# Editing a nanobody against an AraC family regulator

Our target was an AraC family transcriptional regulator from Sphingobacteriaceae.

Target sequence: MVNKVINDFHSNLEGYFANEAARSGFPSVAYFAEKAFLSTNYFGDLVKHLTGKSATDYIQNYAITLAQQKLLNSTLTIGEISRSLGFEYPNYFAFFFRRKTGLSPTDYRKQSE

Starting nanobody, numbered sequentially along the chain: QVQLQESGGGLVQAGGSLRLSCAASGSDLSNSIMGWYRQAPGKQRELVAAITDDGLIDYANSVKGRFTISRDNAANTVYLQMNSLKPEDTAVYYCNVALDLDRPGGPVYWGQGTQVTVSS

Co-folded model of the target and the binder:
Amino acid sequence: MVNKVINDFHSNLEGYFANEAARSGFPSVAYFAEKAFLSTNYFGDLVKHLTGKSATDYIQNYAITLAQQKLLNSTLTIGEISRSLGFEYPNYFAFFFRRKTGLSPTDYRKQSE
Amino acid sequence: QVQLQESGGGLVQAGGSLRLSCAASGSDLSNSIMGWYRQAPGKQRELVAAITDDGLIDYANSVKGRFTISRDNAANTVYLQMNSLKPEDTAVYYCNVALDLDRPGGPVYWGQGTQVTVSS
Repeated sequence: MVNKVINDFHSNLEGYFANEAARSGFPSVAYFAEKAFLSTNYFGDLVKHLTGKSATDYIQNYAITLAQQKLLNSTLTIGEISRSLGFEYPNYFAFFFRRKTGLSPTDYRKQSE
Repeated sequence: QVQLQESGGGLVQAGGSLRLSCAASGSDLSNSIMGWYRQAPGKQRELVAAITDDGLIDYANSVKGRFTISRDNAANTVYLQMNSLKPEDTAVYYCNVALDLDRPGGPVYWGQGTQVTVSS
């Protein structure tokens, strides 16, 4: 049986990055806890229990996966991708991506060409 | 709340050098980005250089090979060594800190700026 909290969390993540991140910035755990009508601490504990990962890691891993997809499957510039994910400064996205994947966004895109 | 104090600005002849310093206080700067932006009169503020606590560096193309950013994590201080200065480098230079690289939506802090003037 699929847990409703995790399914709703994933759906809310997807909707946020599609519709809100460019305007509202990179999302917080507190935003999703509020959507679930839970305290931030309880929501975080529940996500960790159900997935084995912190809610922070869950959000960041989703963002990295989405960034990777946009880098490989679109012609969006690094700046456009950065903004779509809610980064105010493109170099912050570049540092975040490099820390998580080991490659700059530009190098990541080139590896498939 | 992070407080930033820049120093090292001034007047210098073209071809000369300056070293900027920026000391940060008031928070844990682990996983932070520290950097330098500049703003010339009538222009938008632009990135000059940025460095993470673990040594990843980004430079604006206009300063590559001439400027070197470095960071002393124990002193919570970032430096900008500016060599081969040109009149177009004339600007107010602002120190900047973005806290918690692993939380990209976190707060960003700015210093009051230090004037760099390069005479021909």

Every structure and binding effect here is a computed estimate, and nothing was measured.

## Design 1

For the variant with nanobody edits T52→I, G105→S and V108→L, predicted affinity declined. In CDR2, T52 had rested on target F95, while in CDR3, G105 had grazed target F26 and V108 had grazed target Y89 and Y92. The variant had no reliable pose, so contacts could not explain the loss. We kept the starting design as the baseline.

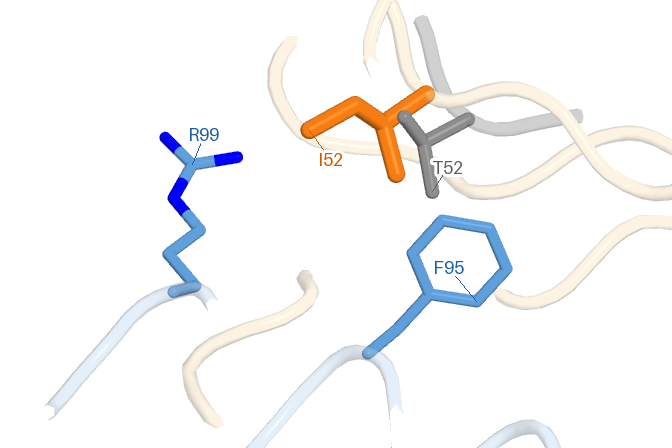
T52→I is shown near target F95 and R99, with the old side chain gray, the new one orange and target residues blue. Throughout, dashed lines are the polar contacts of just the one model drawn; the discussion ignores those that don't recur across predictions.

## Design 2

With T52→I and L56→P, both in CDR2, binding probably deteriorated sharply. L56 had lain against target F95 and R98. Proline shortens that reach and restricts the backbone, but without a trustworthy pose, neither edit could be blamed. The baseline stood.

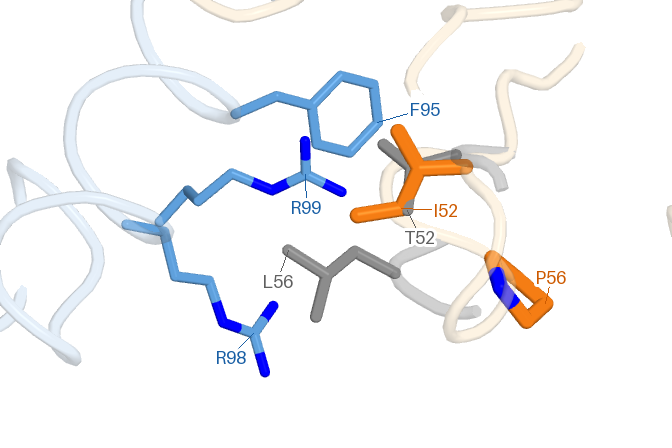
L56→P and T52→I are laid onto the earlier design's pose, beside target F95, R98 and R99.

## Design 3

All told, the L101→M, R103→D and G105→S variant was predicted to bind more strongly. Within CDR3, L101 had packed against target F95 and R99, and the more flexible methionine kept the R99 contact. Position 103 stayed peripheral despite its reversed charge, just brushing target Q60.

Where glycine had only skimmed target F26, serine now settled against F26 and S28. Nanobody V108 also closed onto target Y92. That snugger fit may explain the gain, though no edit was isolated. All three entered the baseline.

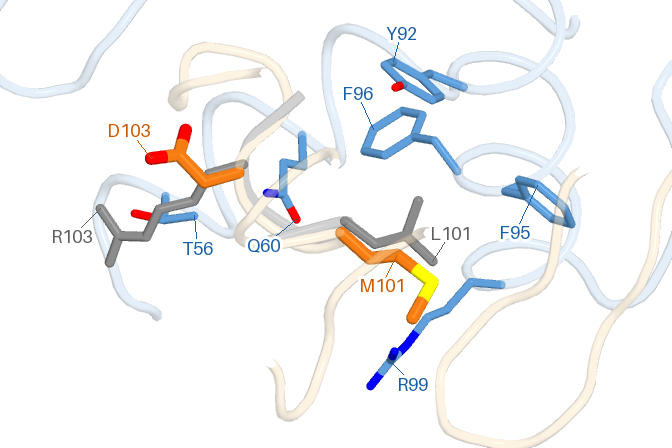
L101→M and R103→D appear with target T56, Q60, Y92, F95, F96 and R99.

## Design 4

For the D102→L, D103→T and V108→P variant, computed affinity fell. D102 had formed a salt bridge with target R99 and a backbone hydrogen bond to target Q60. Leucine instead lay among target F26, F87 and F96. T103 remained marginal, and P108 traded target Y92 for Y89.

Nanobody D53 and I57 gained polar links to target R99 and R98, respectively, but Y37 and N96 lost their hydrogen bonds to target N91 and Y92. The new oily contacts apparently did not cover the losses, and we kept the baseline.

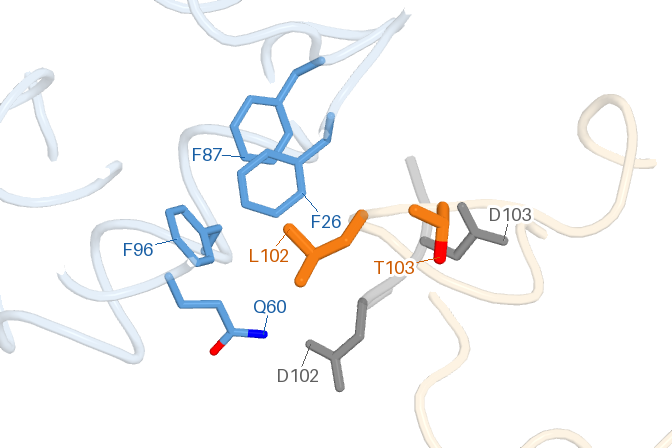
D102→L and D103→T are shown with the old binder laid onto the new pose, near target F26, Q60, F87 and F96.

## Design 5

With D58→V in CDR2 and D103→N in CDR3, binding probably weakened. Valine leaned on target F95 as aspartate had, and position 103 still only brushed target Q60. Both edits removed a negative charge, but the contacts offered no explanation. Neither was retained.

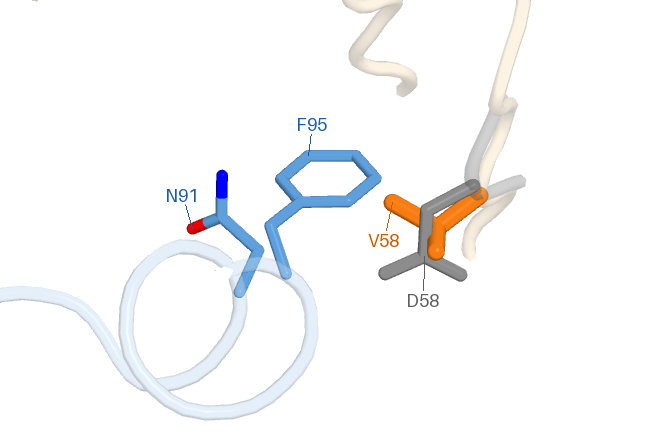
D58→V is drawn beside target N91 and F95.

## Design 6

Overall, the N31→D and M101→L variant was predicted to bind more weakly. In CDR1, position 31 exchanged its hydrogen bond with target R99 for a salt bridge, and the restored L101 touched both target F95 and R99. Those contacts looked attractive, so why the decline? Perhaps another acid crowded the nanobody's aspartates near R99, or methionine simply fitted better. The baseline stayed.

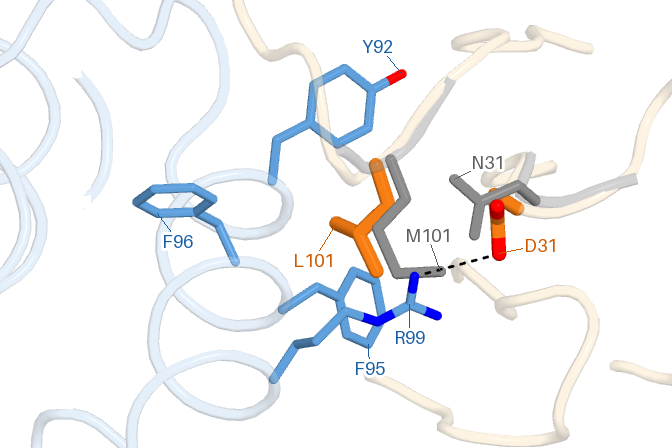
M101→L and N31→D appear with target Y92, F95, F96 and R99.

## Design 7

For the A50→G and L56→M variant, predicted affinity improved. In CDR2, A50 had pressed on target F95, whereas glycine only grazed F95 and N91. Methionine preserved leucine's packing against target F95 and R98, while nanobody V108 eased away from target Y92.

The contacts did not clearly explain the gain, although a smaller residue and a more pliable one might have let CDR2 settle around F95. We carried both edits forward.

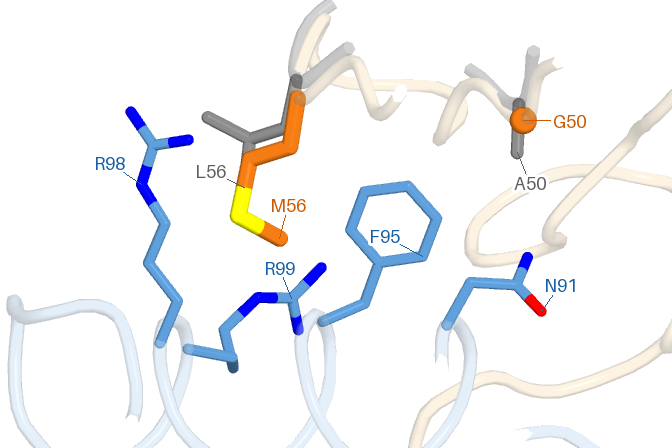
L56→M and A50→G are shown with target N91, F95, R98 and R99.

## Design 8

With T52→I and V108→L, binding probably deteriorated. Isoleucine kept threonine's contact with target F95, and the longer L108 covered target Y89 and Y92, where valine had hardly reached Y92. However, nanobody N31 and D54 lost their polar links to target R99, and M101 lost a contact it had made in the baseline with target F95. Those costs may have outweighed the added packing, and the baseline held.

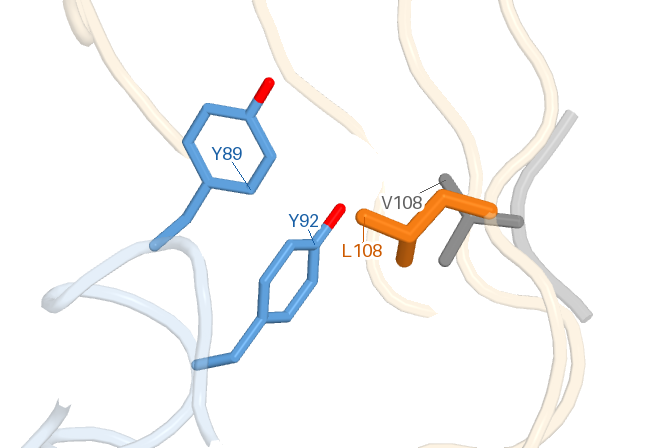
V108→L is drawn beside target Y89 and Y92.

## Design 9

All told, the N96→T, P104→S and S105→I variant was predicted to bind far more weakly. In CDR3, N96 had hydrogen-bonded to target Y92, P104 had nestled among target F26, F87 and F96, and S105 had touched target F26 and S28. Shortening the asparagine, loosening the proline or enlarging the serine could each have hurt, but no dependable pose emerged. We kept none of them.

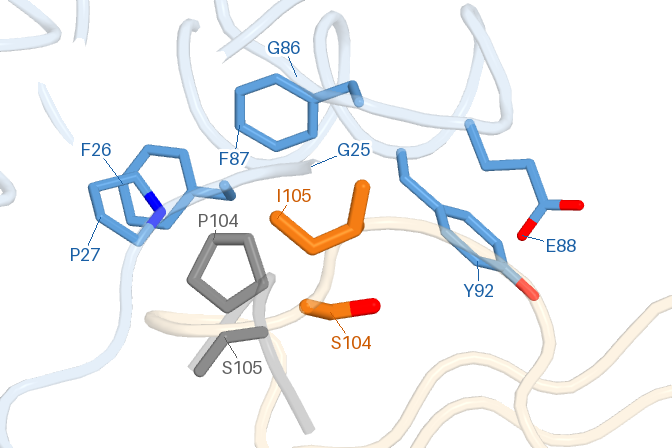
S105→I and P104→S are laid onto the earlier design's pose, with target residues including F26, F87 and Y92.

## Design 10

For the T52→I, M56→P and V108→L variant, computed affinity rose. I52 stayed on target F95, and L108 again spanned target Y89 and Y92. P56 gave up methionine's hold on target F95 and R98 and made no lasting contact. Meanwhile, nanobody I57 gained contact with F95 as D58 lost it, and N31 and D54 again let go of target R99.

Only the proline separated this from design 8, so it made the difference here, perhaps by shaping CDR2 to present I57. Yet I52 and P56 had fared badly together in design 2, so the benefit evidently depended on the surrounding edits. This became the baseline.

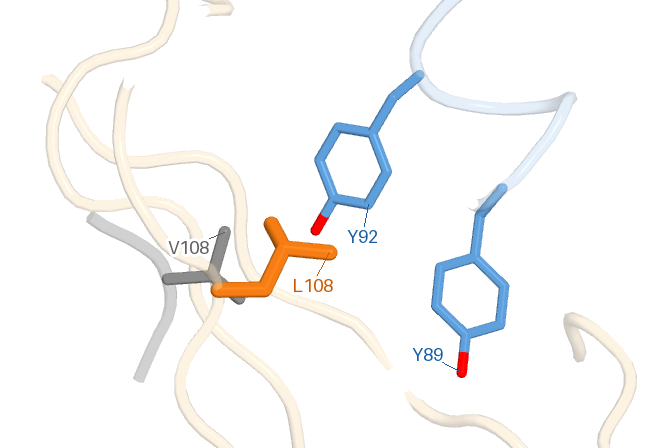
V108→L is shown against target Y89 and Y92.

## Design 11

With I57→P and S105→N, binding probably deteriorated severely. P57 hardly touched target F95, where isoleucine had packed. N105 swapped serine's packing on target F26 and S28 for a hydrogen bond to the F26 backbone.

Nanobody P56 now engaged target R98 and D58 returned to F95. But N96 lost its bond to target Y92, M101 left target F95, and P104 left target F96, suggesting that CDR3 had been unseated. The baseline remained.

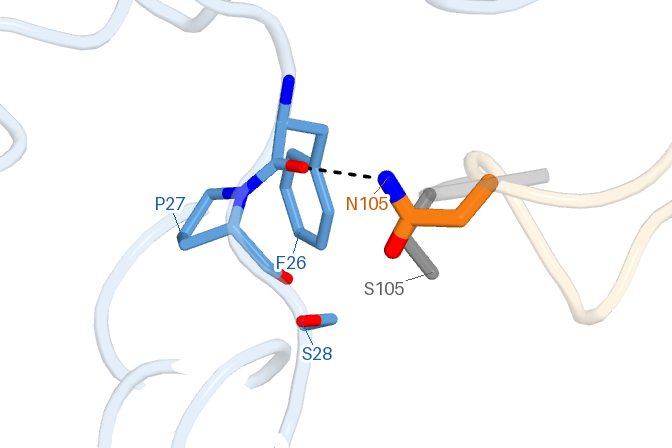
S105→N appears beside target F26, P27 and S28.

## Design 12

Overall, the M101→E and L108→S variant was predicted to bind much more weakly. M101 had lain against target F95 and R99, and L108 against target Y89 and Y92. Glutamate might in principle pair with R99, but both edits put polar groups where oily ones had covered aromatic rings. With no credible pose, that explanation remained an inference. Both were dropped.

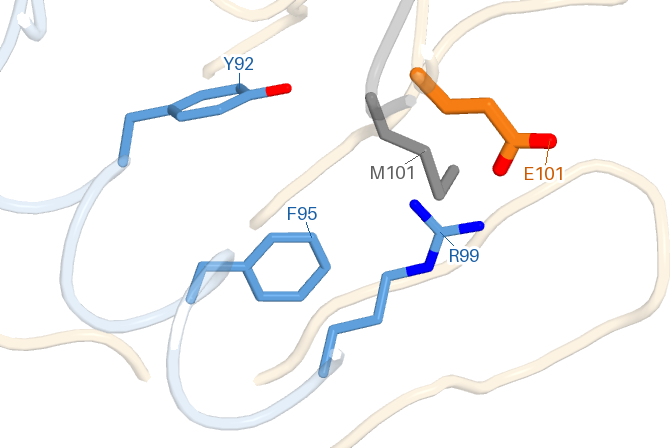
M101→E is shown with target Y92, F95 and R99.

## Design 13

For the I33→Q, A98→K and S105→Y variant, predicted affinity declined steeply. I33 in CDR1 had bridged target Y92 and F95, A98 had sat against Y92, and S105 had fitted beside target F26 and S28. Polarity, charge and bulk may all have been unwelcome there, but the pose was too uncertain to tell. The baseline was unchanged.

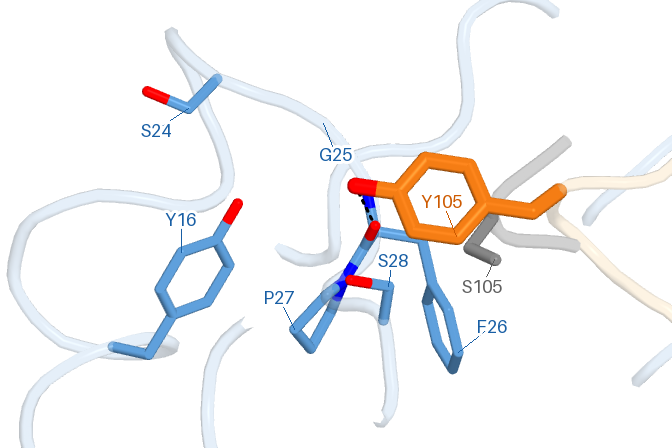
S105→Y appears among target residues including F26, P27 and S28.

## Design 14

With P104→S and S105→A, binding probably suffered badly, and no reliable pose was found. Serine removed the rigid, nonpolar ring that had met target F26, F87 and F96, while alanine removed a hydroxyl near target S28. Losing the proline seemed the likelier cause, though it was not tested alone. We kept the baseline.

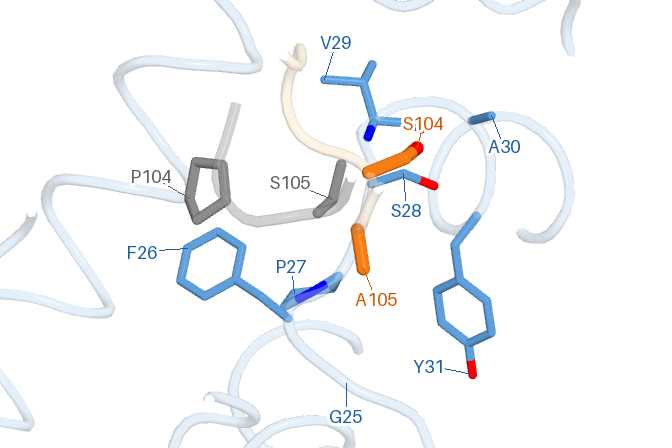
P104→S and S105→A are laid onto the earlier design's pose, with target residues including F26, P27 and S28.

## Design 15

All told, the P104→M and L108→Y variant was predicted to bind far more weakly. Position 104 had faced the target's phenylalanine cluster, and position 108 its Y89 and Y92. Both replacements could offer nonpolar surface, yet no convincing pose formed. Shape and backbone rigidity may have mattered as much as oiliness. Neither edit was kept.

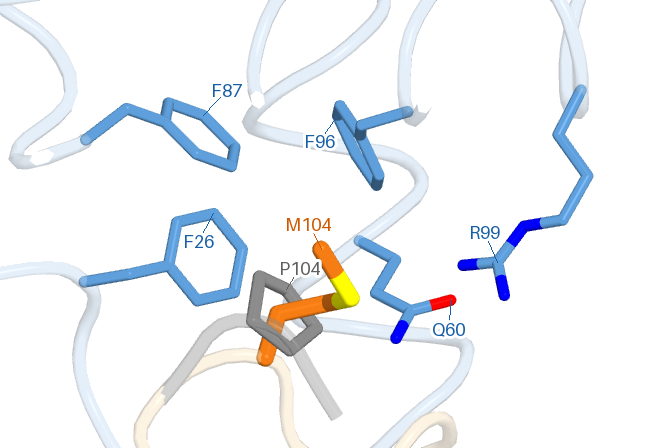
P104→M is drawn with target F26, Q60, F87, F96 and R99.

## Design 16

For the I33→T, D102→N and L108→R variant, computed affinity dropped sharply. T33 kept target Y92 but lost F95. N102 replaced the salt bridge to target R99 with a hydrogen bond and packing, and lost the link to target Q60. R108 left the target's tyrosines to pair with its E88.

The whole pose shifted. Nanobody Y37 and L47 moved from target N91 to E88 and Y89, respectively, and I57 left target F95 for N91. The new charge pair apparently could not compensate, and the baseline stood.

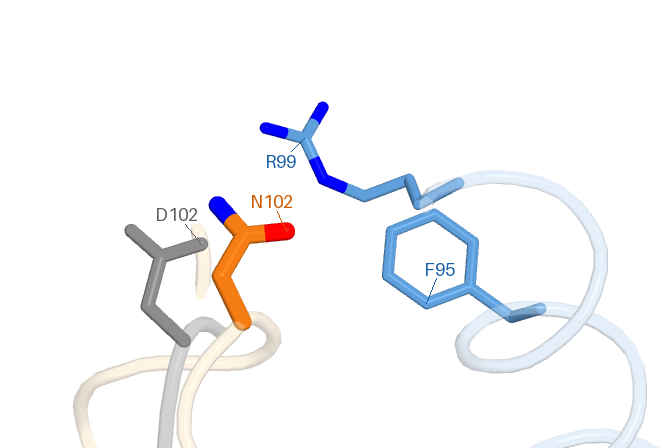
D102→N is shown beside target F95 and R99.

## Design 17

With I33→L, I57→H and P104→I, binding probably deteriorated greatly. I33 had touched target Y92 and F95, I57 had covered F95, and P104 had met the target's phenylalanine cluster. The edits changed branching, added polarity and removed a backbone constraint, but without a dependable pose we could not separate their effects. None was adopted.

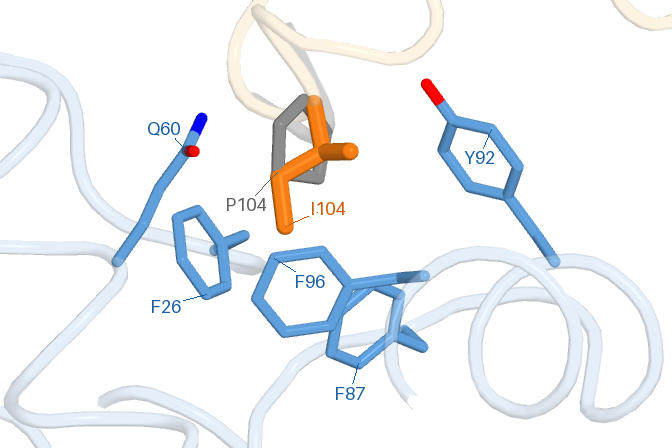
P104→I appears with target F26, Q60, F87, Y92 and F96.

## What the predictions favored

The best was design 10, carrying A50→G, T52→I, L56→P, L101→M, R103→D, G105→S and V108→L. It was predicted to bind far better than the start, with moderate confidence in its interface.

Final sequence: QVQLQESGGGLVQAGGSLRLSCAASGSDLSNSIMGWYRQAPGKQRELVAGIIDDGPIDYANSVKGRFTISRDNAANTVYLQMNSLKPEDTAVYYCNVALDMDDPSGPLYWGQGTQVTVSS

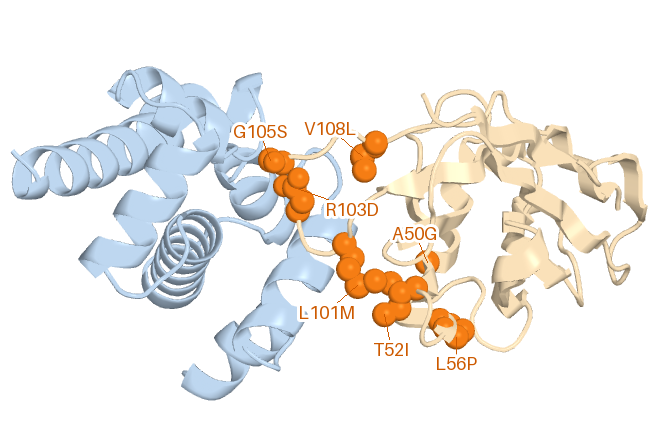
The whole final complex shows the target in pale blue, the binder in pale orange and side chains that differ from the start as orange spheres.

The predictions favored nonpolar side chains over the target's aromatic surface. Nanobody I33, I52, I57 and M101 surrounded target F95, while I33, A98, L108 and framework residues Y37 and W110 covered target Y89 and Y92. The compact P104 met target F26, F87 and F96, with a small serine beside it at 105. I52, P56 and L108 were favored as a set, and only after the earlier edits.

The favored polar anchors were nanobody D102 to target R99 and Q60, N96 to target Y92, and Y37 to target N91, which L47 also touched. Although the edits came in groups, the predictions argued against replacing P104, I33, I57 or D102, enlarging S105, putting polar residues at 108, or trading this close fit for a new salt bridge.